Q: The target is RNA polymerase subunit sigma-70 from Eubacteriales: MDKKLVLQAKKHDKEAFVKLVENYQVSMYKTAIAILQNDEDAADAIQETILICWEKIGSLRNAKFFKTWMTRILIHRCYAIYNENKRTVAADNFPDVMDCSDKYGEIEWQEMLGFLNEKQRIVVELYYGQQFKVREIAGALQIGQSAVKSRLQSARKTLEQFYEIGKEASPDSDGRL

The starting design is a 69-residue minibinder: MPRFLLSREELLFLVEVAIYLQAERRGDPEAARDALPTLRSQPPDEAEVARLARRNSTIRRVIREVRRR

In silico complex, binder last:
């Protein structure tokens, strides 16, 4: 299925590459947003990733690893932007997750990720949101598998804390969603 | 739909941008120059090109070069 498109794209078939990218645009957005939490920055990272993937897809040795290979490139571009934003400190243009979709599950998913720091968000998104195996996440982030597991555990603890705190504070806030 | 989603035409435009950048990086000015007609023959909608150019400095630079005489 994707294997045929990947093999065609490796031969510089423009239509096959475009179709392949179309199949992954939503997953790229979710990955980028998990790191950057800014729509304009995510679009920047995704567009750069597409340019790089076209350039380098000929070097992909095994077509079945395309998703992981592309995701690693995307993560690298996201952290390049993330690290630049850190230096400027003025990164308070978080995306409006309520504009993301009218799918109620996705709104709740993005709200939940908002309680996490970027290291937690990306492992949660890749593991629970995109069903990456721990080994694949470790490779994409260039960290050890134990670090992935530790970040997932930390994220669970953080969500348990905020879930209970948010529940207590709910009635008196003007926190419209 | 998220606002970042690129149309088929926008994706094809990005492919041509990538081809231009490859030629430029190789130091092959003839190949870079040869890509210009292709970039001009496959434009997305003008508003969508402006959105791509606003979001990405690499794409903005390439569009500037393509439109320069």
């Amino acid at each position: 299925m994707d294997k045929k498109l990947v093999l065609q794209a490796k031969k510089h078939d423009k239509e096959a590459f475009v179709k392949l990218v179309e199949n992954y645009q939503v997953s790229m957005y979710k990955t980028a947003i998990a790191i950057l939490q800014n729509d304009e920055d995510a679009a920047d990272a995704i567009q750069e990733t597409i340019l790089i993937c076209w350039e380098k897809i000929g070097s992909l040795r095994n077509a079945k690893f395309f998703k992981t290979w592309m995701t690693r490139i995307l993560i690298h571009r996201c952290y390049a932007i993330y690290n630049e934003n850190k230096r400027t400190v003025a990164a308070d243009n978080f995306p409006d997750v309520m504009d993301c979709s009218d799918k109620y599950g996705e709104i709740e998913w993005q709200e939940m990720l908002g309680f996490l720091n970027e290291k937690q968000r990306i492992v949660v998104e890749l593991y629970y949101g995109q069903q990456f195996k721990v080994r694949e996440i470790a490779g994409a982030l260039q960290i050890g598998q134990s670090a992935v597991k530790s970040r997932l555990q930390s994220a669970r603890k953080t969500l348990e804390q905020f879930y209970e705190i948010g529940k207590e504070a709910s009635p008196d806030s003007d926190g419209r969603l | 739909m998220p606002r970042f989603l690129l149309s088929r035409e926008e994706l094809l435009f990005l492919v041509e941008v990538a081809i231009y950048l490859q030629a430029e990086r190789r130091g092959d000015p003839e190949a870079a120059r040869d890509a210009l007609p292709t970039l001009r023959s496959q434009p997305p909608d003008e508003a969508e090109v402006a959105r791509l150019a606003r979001r990405n400095s690499t794409i903005r630079r390439v569009i500037r070069e393509v439109r320069r005489r």

Where do they meet?

A: All structures and binding outcomes here come from computation, not experimental measurement. Binder helix 1 covers a hydrophobic patch on the target's helices, including V18, V21, I50, L51 and W54, bordered by charged K14, E15 and E55. The binder's opening loop lies against target Q25 and Y29, while the end of helix 3 and the following loop face acidic target residues E40, D44 and E48.

Q: What does the binder change R55Q do?

A: It is predicted to boost binding, and this candidate becomes the working design. In helix 3, arginine's salt bridge to target E40 gives way to glutamine's hydrogen bonds with E40 and Q47. Binder N56 and T58 also gain packing against target Q47 and L51, suggesting that the shorter side chain lets this segment settle closer.

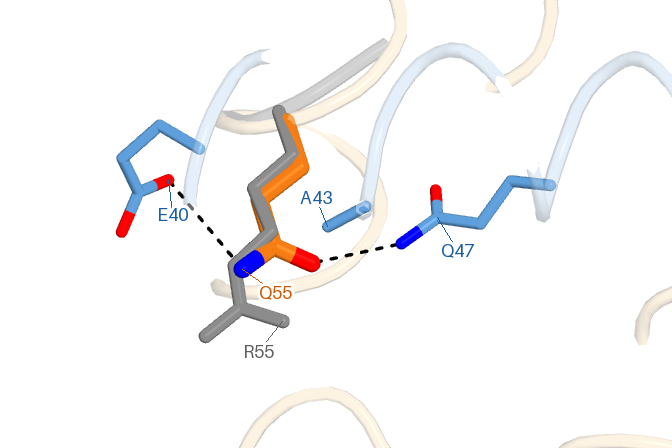
R55Q, with the old side chain gray, the new one orange, and target E40, A43 and Q47 blue. In every panel, a dashed line is a polar contact in that particular model; the discussion ignores those that don't recur across predictions.

Q: What about A18V, L21F and L52I?

A: That candidate is a much poorer predicted binder. In helix 1, valine keeps alanine's contacts with target L51 and W54, but phenylalanine finds no stable partner. Position 52 in helix 3 still only grazes target Q47. Binder V17 loses target L51, so the added bulk may shift the helix.

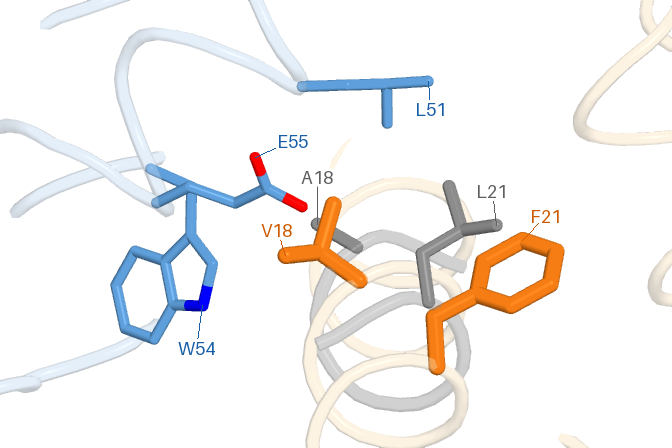
A18V and L21F beside target L51, W54 and E55.

Q: And L11I, L12I and L14Q, all in helix 1?

A: The calculation strongly disfavors them. Position 11 keeps its partners, but position 12 nearly loses target V18, and position 14 loses target L51. A polar glutamine probably suits this hydrophobic patch less well than leucine, though its effect is not isolated.

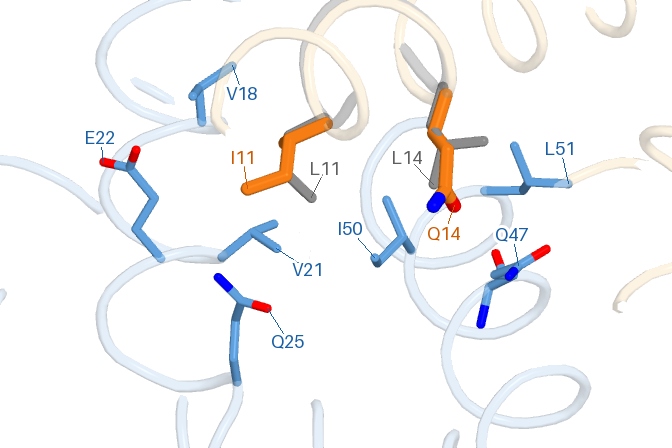
L11I and L14Q with target V18, V21, I50 and L51.

Q: How do R3K, R54K and I59F fare?

A: Their predicted effect is strongly negative. Loop position 3 has no lasting contact either way. Lysine at 54 keeps arginine's charge but not its salt bridge to target E40, perhaps for lack of reach. In helix 4, phenylalanine gives up isoleucine's contact with target Q47.

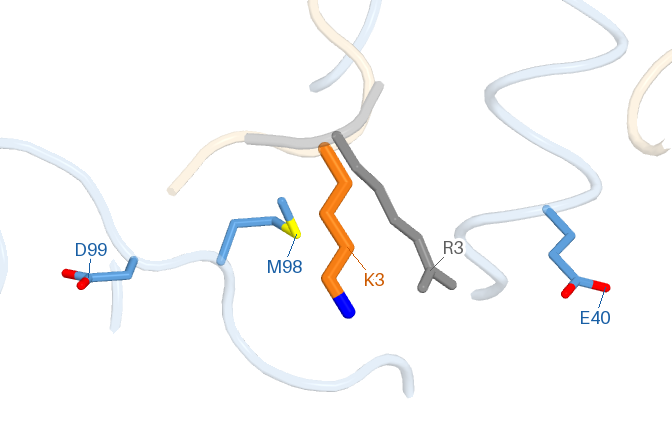
R3K with target E40, M98 and D99.

Q: What happens with A18P, Q55H and N56E?

A: They are predicted to diminish binding greatly. Position 18 loses target W54, and the hydrogen bonds from 55 and 56 to target E40, Q47, D44 and E48 disappear. Proline may distort helix 1, and the acidic surface probably repels the new glutamate.

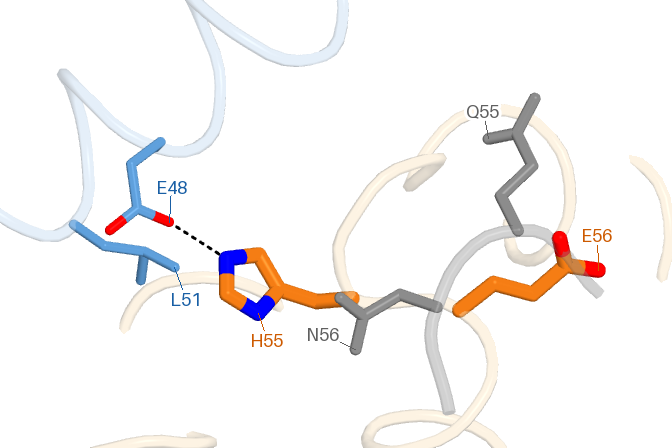
Q55H and N56E near target E48 and L51, with the old binder overlaid on the new pose.

Q: And F4I, R8V and V15L?

A: The set is predicted to be highly deleterious. Loop position 4 adds target A42 and A43 to its Y29 contact, and position 15 keeps its partners. However, valine at 8 cannot form arginine's salt bridge from helix 1 to target E15, and binder T58 loses target E48 and L51. Those losses may outweigh the extra packing.

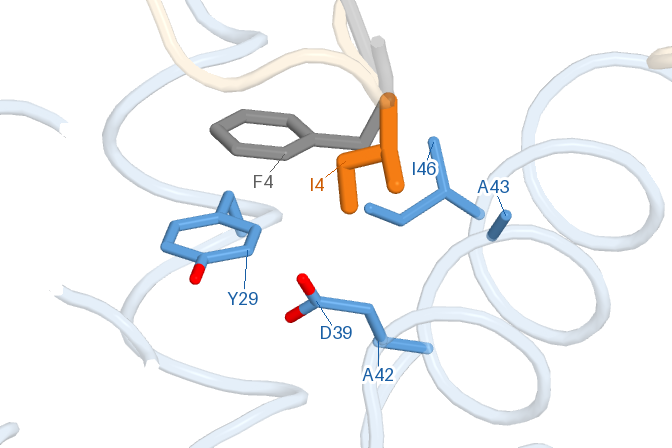
F4I among target Y29, A42 and A43.

Q: What comes of A18S, Q22Y and L52V?

A: This is a poorer predicted binder. In helix 1, serine adds a hydrogen bond to the backbone of target L51, and tyrosine rests against target E55. Position 52 stays marginal, but nearby binder Q55 and N56 lose some hydrogen bonding, which may cost more than helix 1 gains.

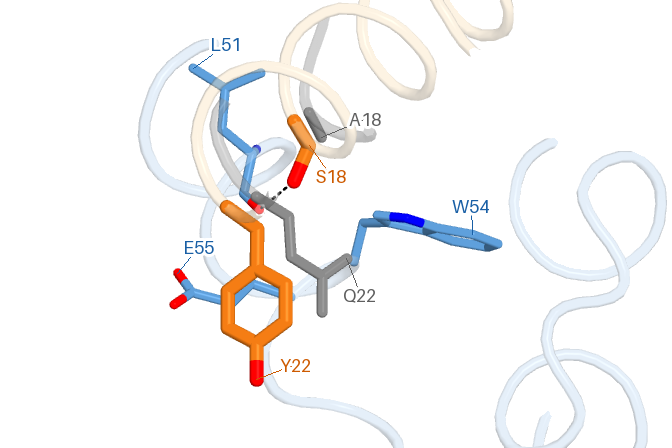
A18S and Q22Y with target L51, W54 and E55.

Q: What about L6F, L11G and L14K?

A: These are heavily disfavored by the calculation. The binder cannot be placed reliably, so its new contacts are unknown. Binder L11 normally covers target V18 and V21, and L14 covers I50 and L51. Removing one side chain and charging the other plausibly undoes that hydrophobic core.

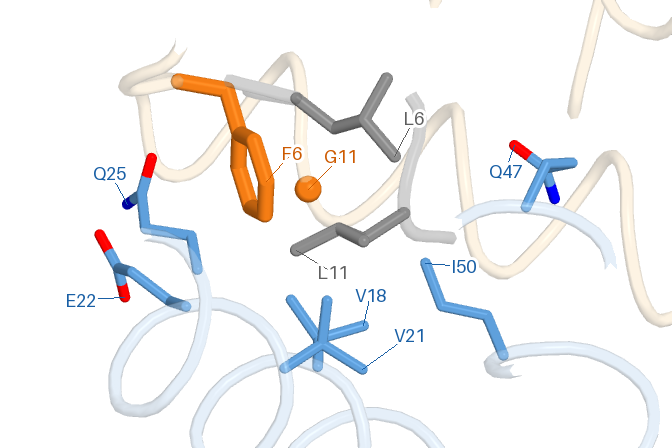
L6F and L11G with target V18, V21 and Q25.

Q: And F4V, L11W and L12D?

A: The predicted effect is large and negative, again without a trustworthy binding position. The original leucines both touch target V18. Tryptophan may be too large there and aspartate too polar, while valine offers target Y29 less surface than phenylalanine does.

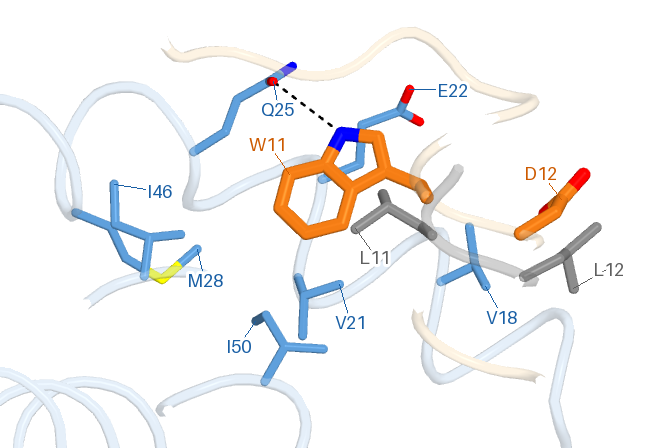
L11W and L12D with target V18, V21 and E22.

Q: What does Q22M do alone?

A: It is predicted to diminish binding. Glutamine in helix 1 only brushes target W54, whereas methionine lies against target E55, and binder Q55 loses its hydrogen bond to target E40. A nonpolar side chain may be a poor match for this charged rim.

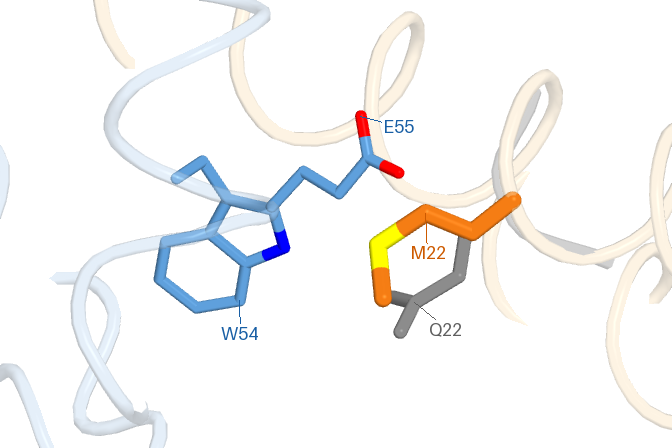
Q22M beside target W54 and E55.

Q: And L6Q, in the opening loop?

A: The calculation disfavors it. The backbone hydrogen bond to target Q25 survives, and glutamine adds packing there, while binder Q55 loses its bond to target E40. These contacts do not clearly explain the result.

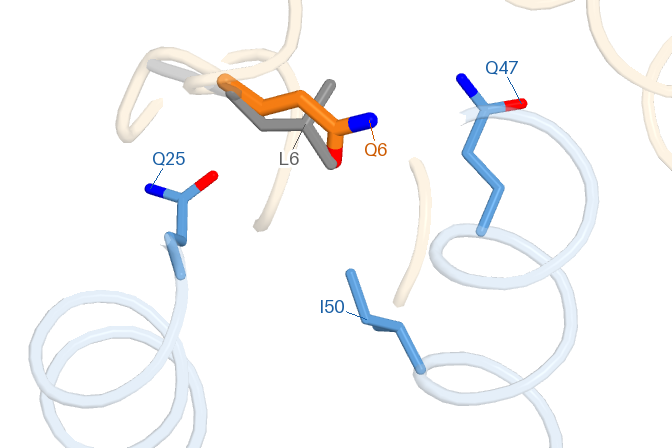
L6Q with target Q25, Q47 and I50.

Q: How about F4W?

A: It is predicted to be roughly neutral and is not kept. The larger ring extends from target Y29 to Q25, V26 and A43, but binder R54 and Q55 lose their polar links to target E40. Gain and loss may cancel.

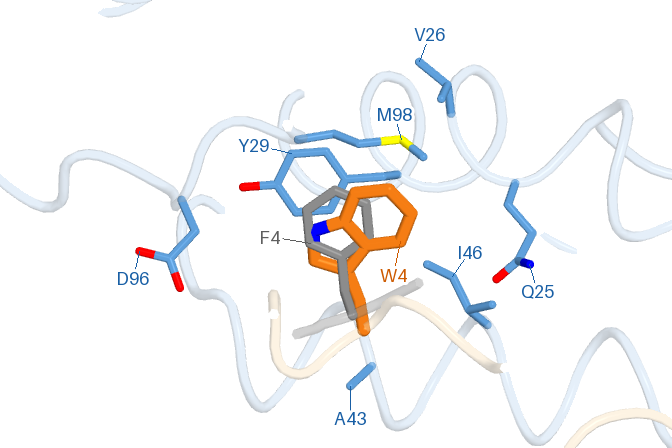
F4W among target Q25, V26, Y29 and A43.

Q: What follows from E16L, R54Y and I59E?

A: They give a far poorer predicted binder. The salt bridges from position 16 to target K14 and from 54 to target E40 vanish, and 59 leaves target Q47. New packing appears elsewhere, but apparently cannot make up for lost charge pairs and a glutamate placed near an acidic surface.

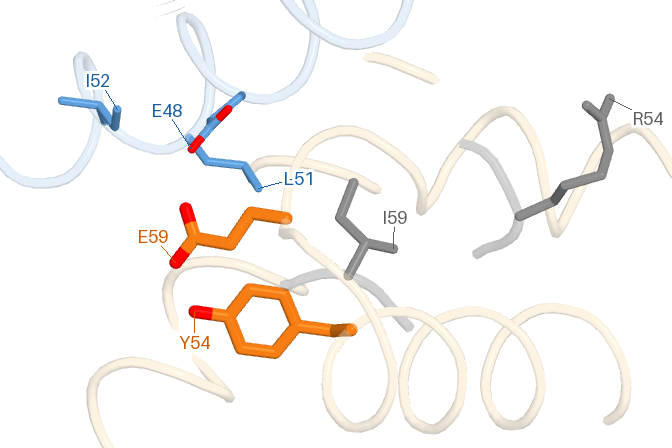
I59E and R54Y with target E48, L51 and I52, the old binder overlaid on the new pose.

Q: And L12F, I19N and L21R?

A: The predicted effect is positive, and all three helix 1 changes join the working design. Phenylalanine spreads from target V18 onto K14 and E15. Asparagine keeps the contact with target W54 and adds a hydrogen bond to it. Where leucine only skimmed target L51, arginine lies along it and forms salt bridges with E48 and E55. Each looks useful, but their contributions cannot be separated.

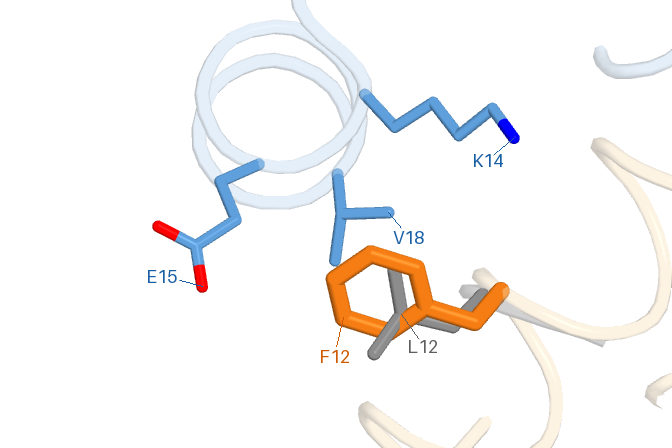
L12F against target K14, E15 and V18.

Q: What does L6Q do in this new setting?

A: It is again predicted to be deleterious. Glutamine adds the same packing against target Q25, while binder L14 loses target Q47 and binder Q55 its bond to target E40. The repeat suggests that leucine's side chain matters, even though its clearest contact is through the backbone.

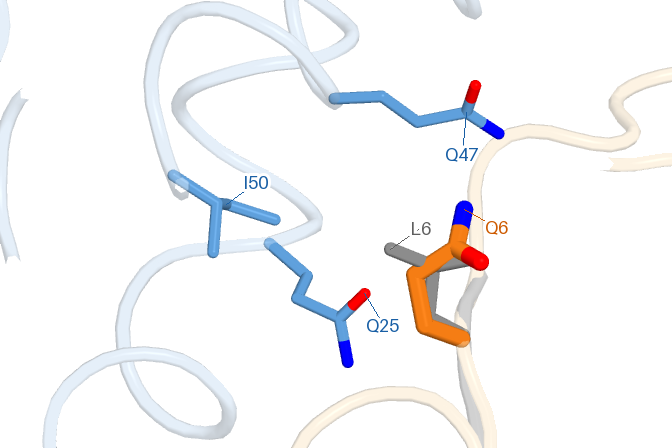
L6Q beside target Q25, Q47 and I50.

Q: What about A18G, R21D and Q22M?

A: Together they are predicted to diminish binding. Glycine surrenders most of alanine's packing on target L51, W54 and E55. Aspartate loses arginine's salt bridges and brings a negative charge toward target E48 and E55, which probably repel it. Methionine simply retains the contact with target E55.

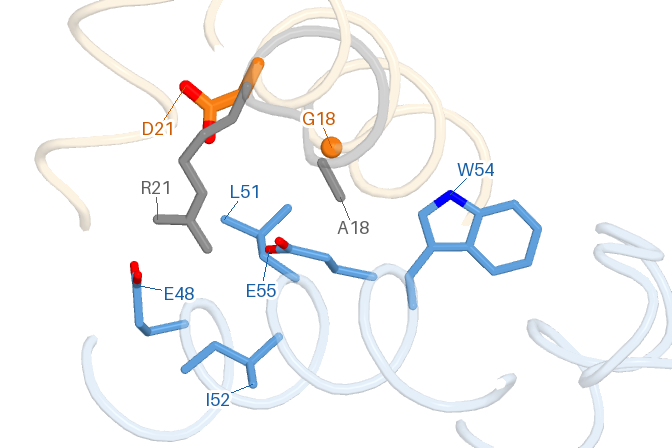
A18G and R21D with target E48, L51, W54 and E55.

Q: And R3S, F4W and L5E?

A: The calculation favors this candidate, which becomes the working design. In the opening loop, serine hydrogen-bonds to target E40, where arginine had hardly any target contact. Tryptophan spans target Q25, V26, Y29 and A43, while position 5 largely releases Q25. This time binder R54 and Q55 keep their links to target E40. Since F4W alone was neutral earlier, any benefit from it may depend on its surroundings.

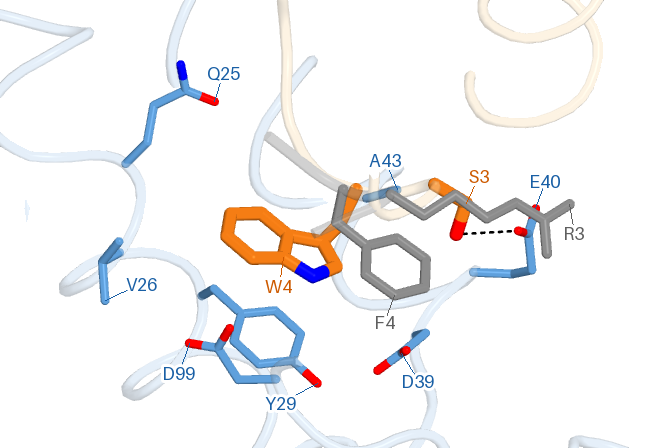
F4W and R3S with target Q25, V26, Y29, E40 and A43.

Q: What does A18Y do?

A: It is predicted to be strongly deleterious, so alanine stays. Tyrosine still touches target W54 and E55, but binder positions 14, 18 and 21 all lose target L51, and binder S3 loses its hydrogen bond. The ring probably props helix 1 away from a surface that alanine lets it approach closely.

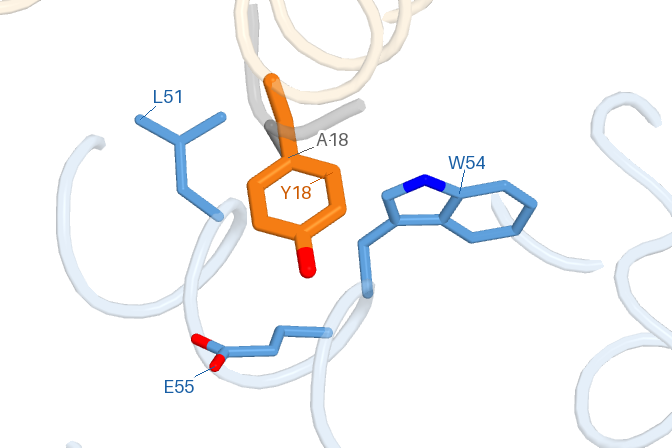
A18Y beside target L51, W54 and E55.

Q: Which design comes out best overall?

A: The one carrying R3S, F4W, L5E, L12F, I19N, L21R and R55Q. It is a far better predicted binder than the start, with a confidently modelled interface: MPSWELSREELFFLVEVANYRQAERRGDPEAARDALPTLRSQPPDEAEVARLARQNSTIRRVIREVRRR

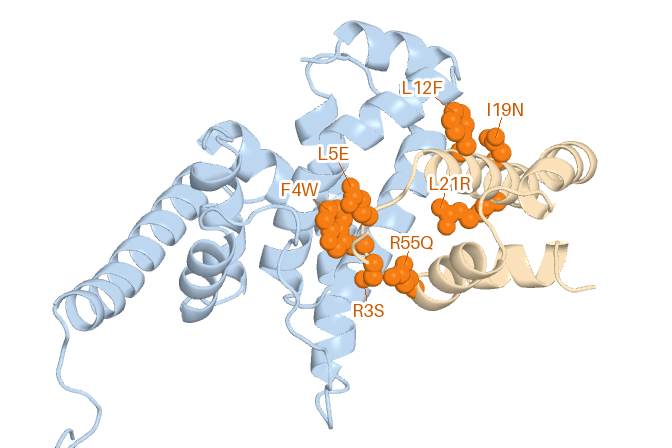
The final complex, with the target pale blue, the binder pale orange and the changed side chains as orange spheres.

Q: So what does this target want from a binder?

A: The predictions favor a hydrophobic face on helix 1, with binder L11, F12, L14, V15 and V17 covering the target patch around V18, V21, I50, L51 and W54. Alanine suits binder position 18: every candidate replacing it fares worse, though only tyrosine appears alone.

Around that core, they favor complementary polar groups. Binder R8 pairs with target E15 and E22, binder E16 with target K14, and binder N19 with target W54. Arginines at binder positions 21, 25 and 54 meet the target's glutamates, while binder Q55, N56 and T58 hydrogen-bond along target E40, D44, Q47 and E48, with binder I59 resting alongside. In the opening loop, the favored combination has a small hydrogen-bonding residue at 3, a large aromatic at 4 and leucine at 6.

Much of the evidence comes from grouped changes, but the predictions argue against bulk or proline at 18, polar or charged residues in the hydrophobic core, acidic residues at 21, 56 or 59, and trading the rim's salt bridges for extra packing.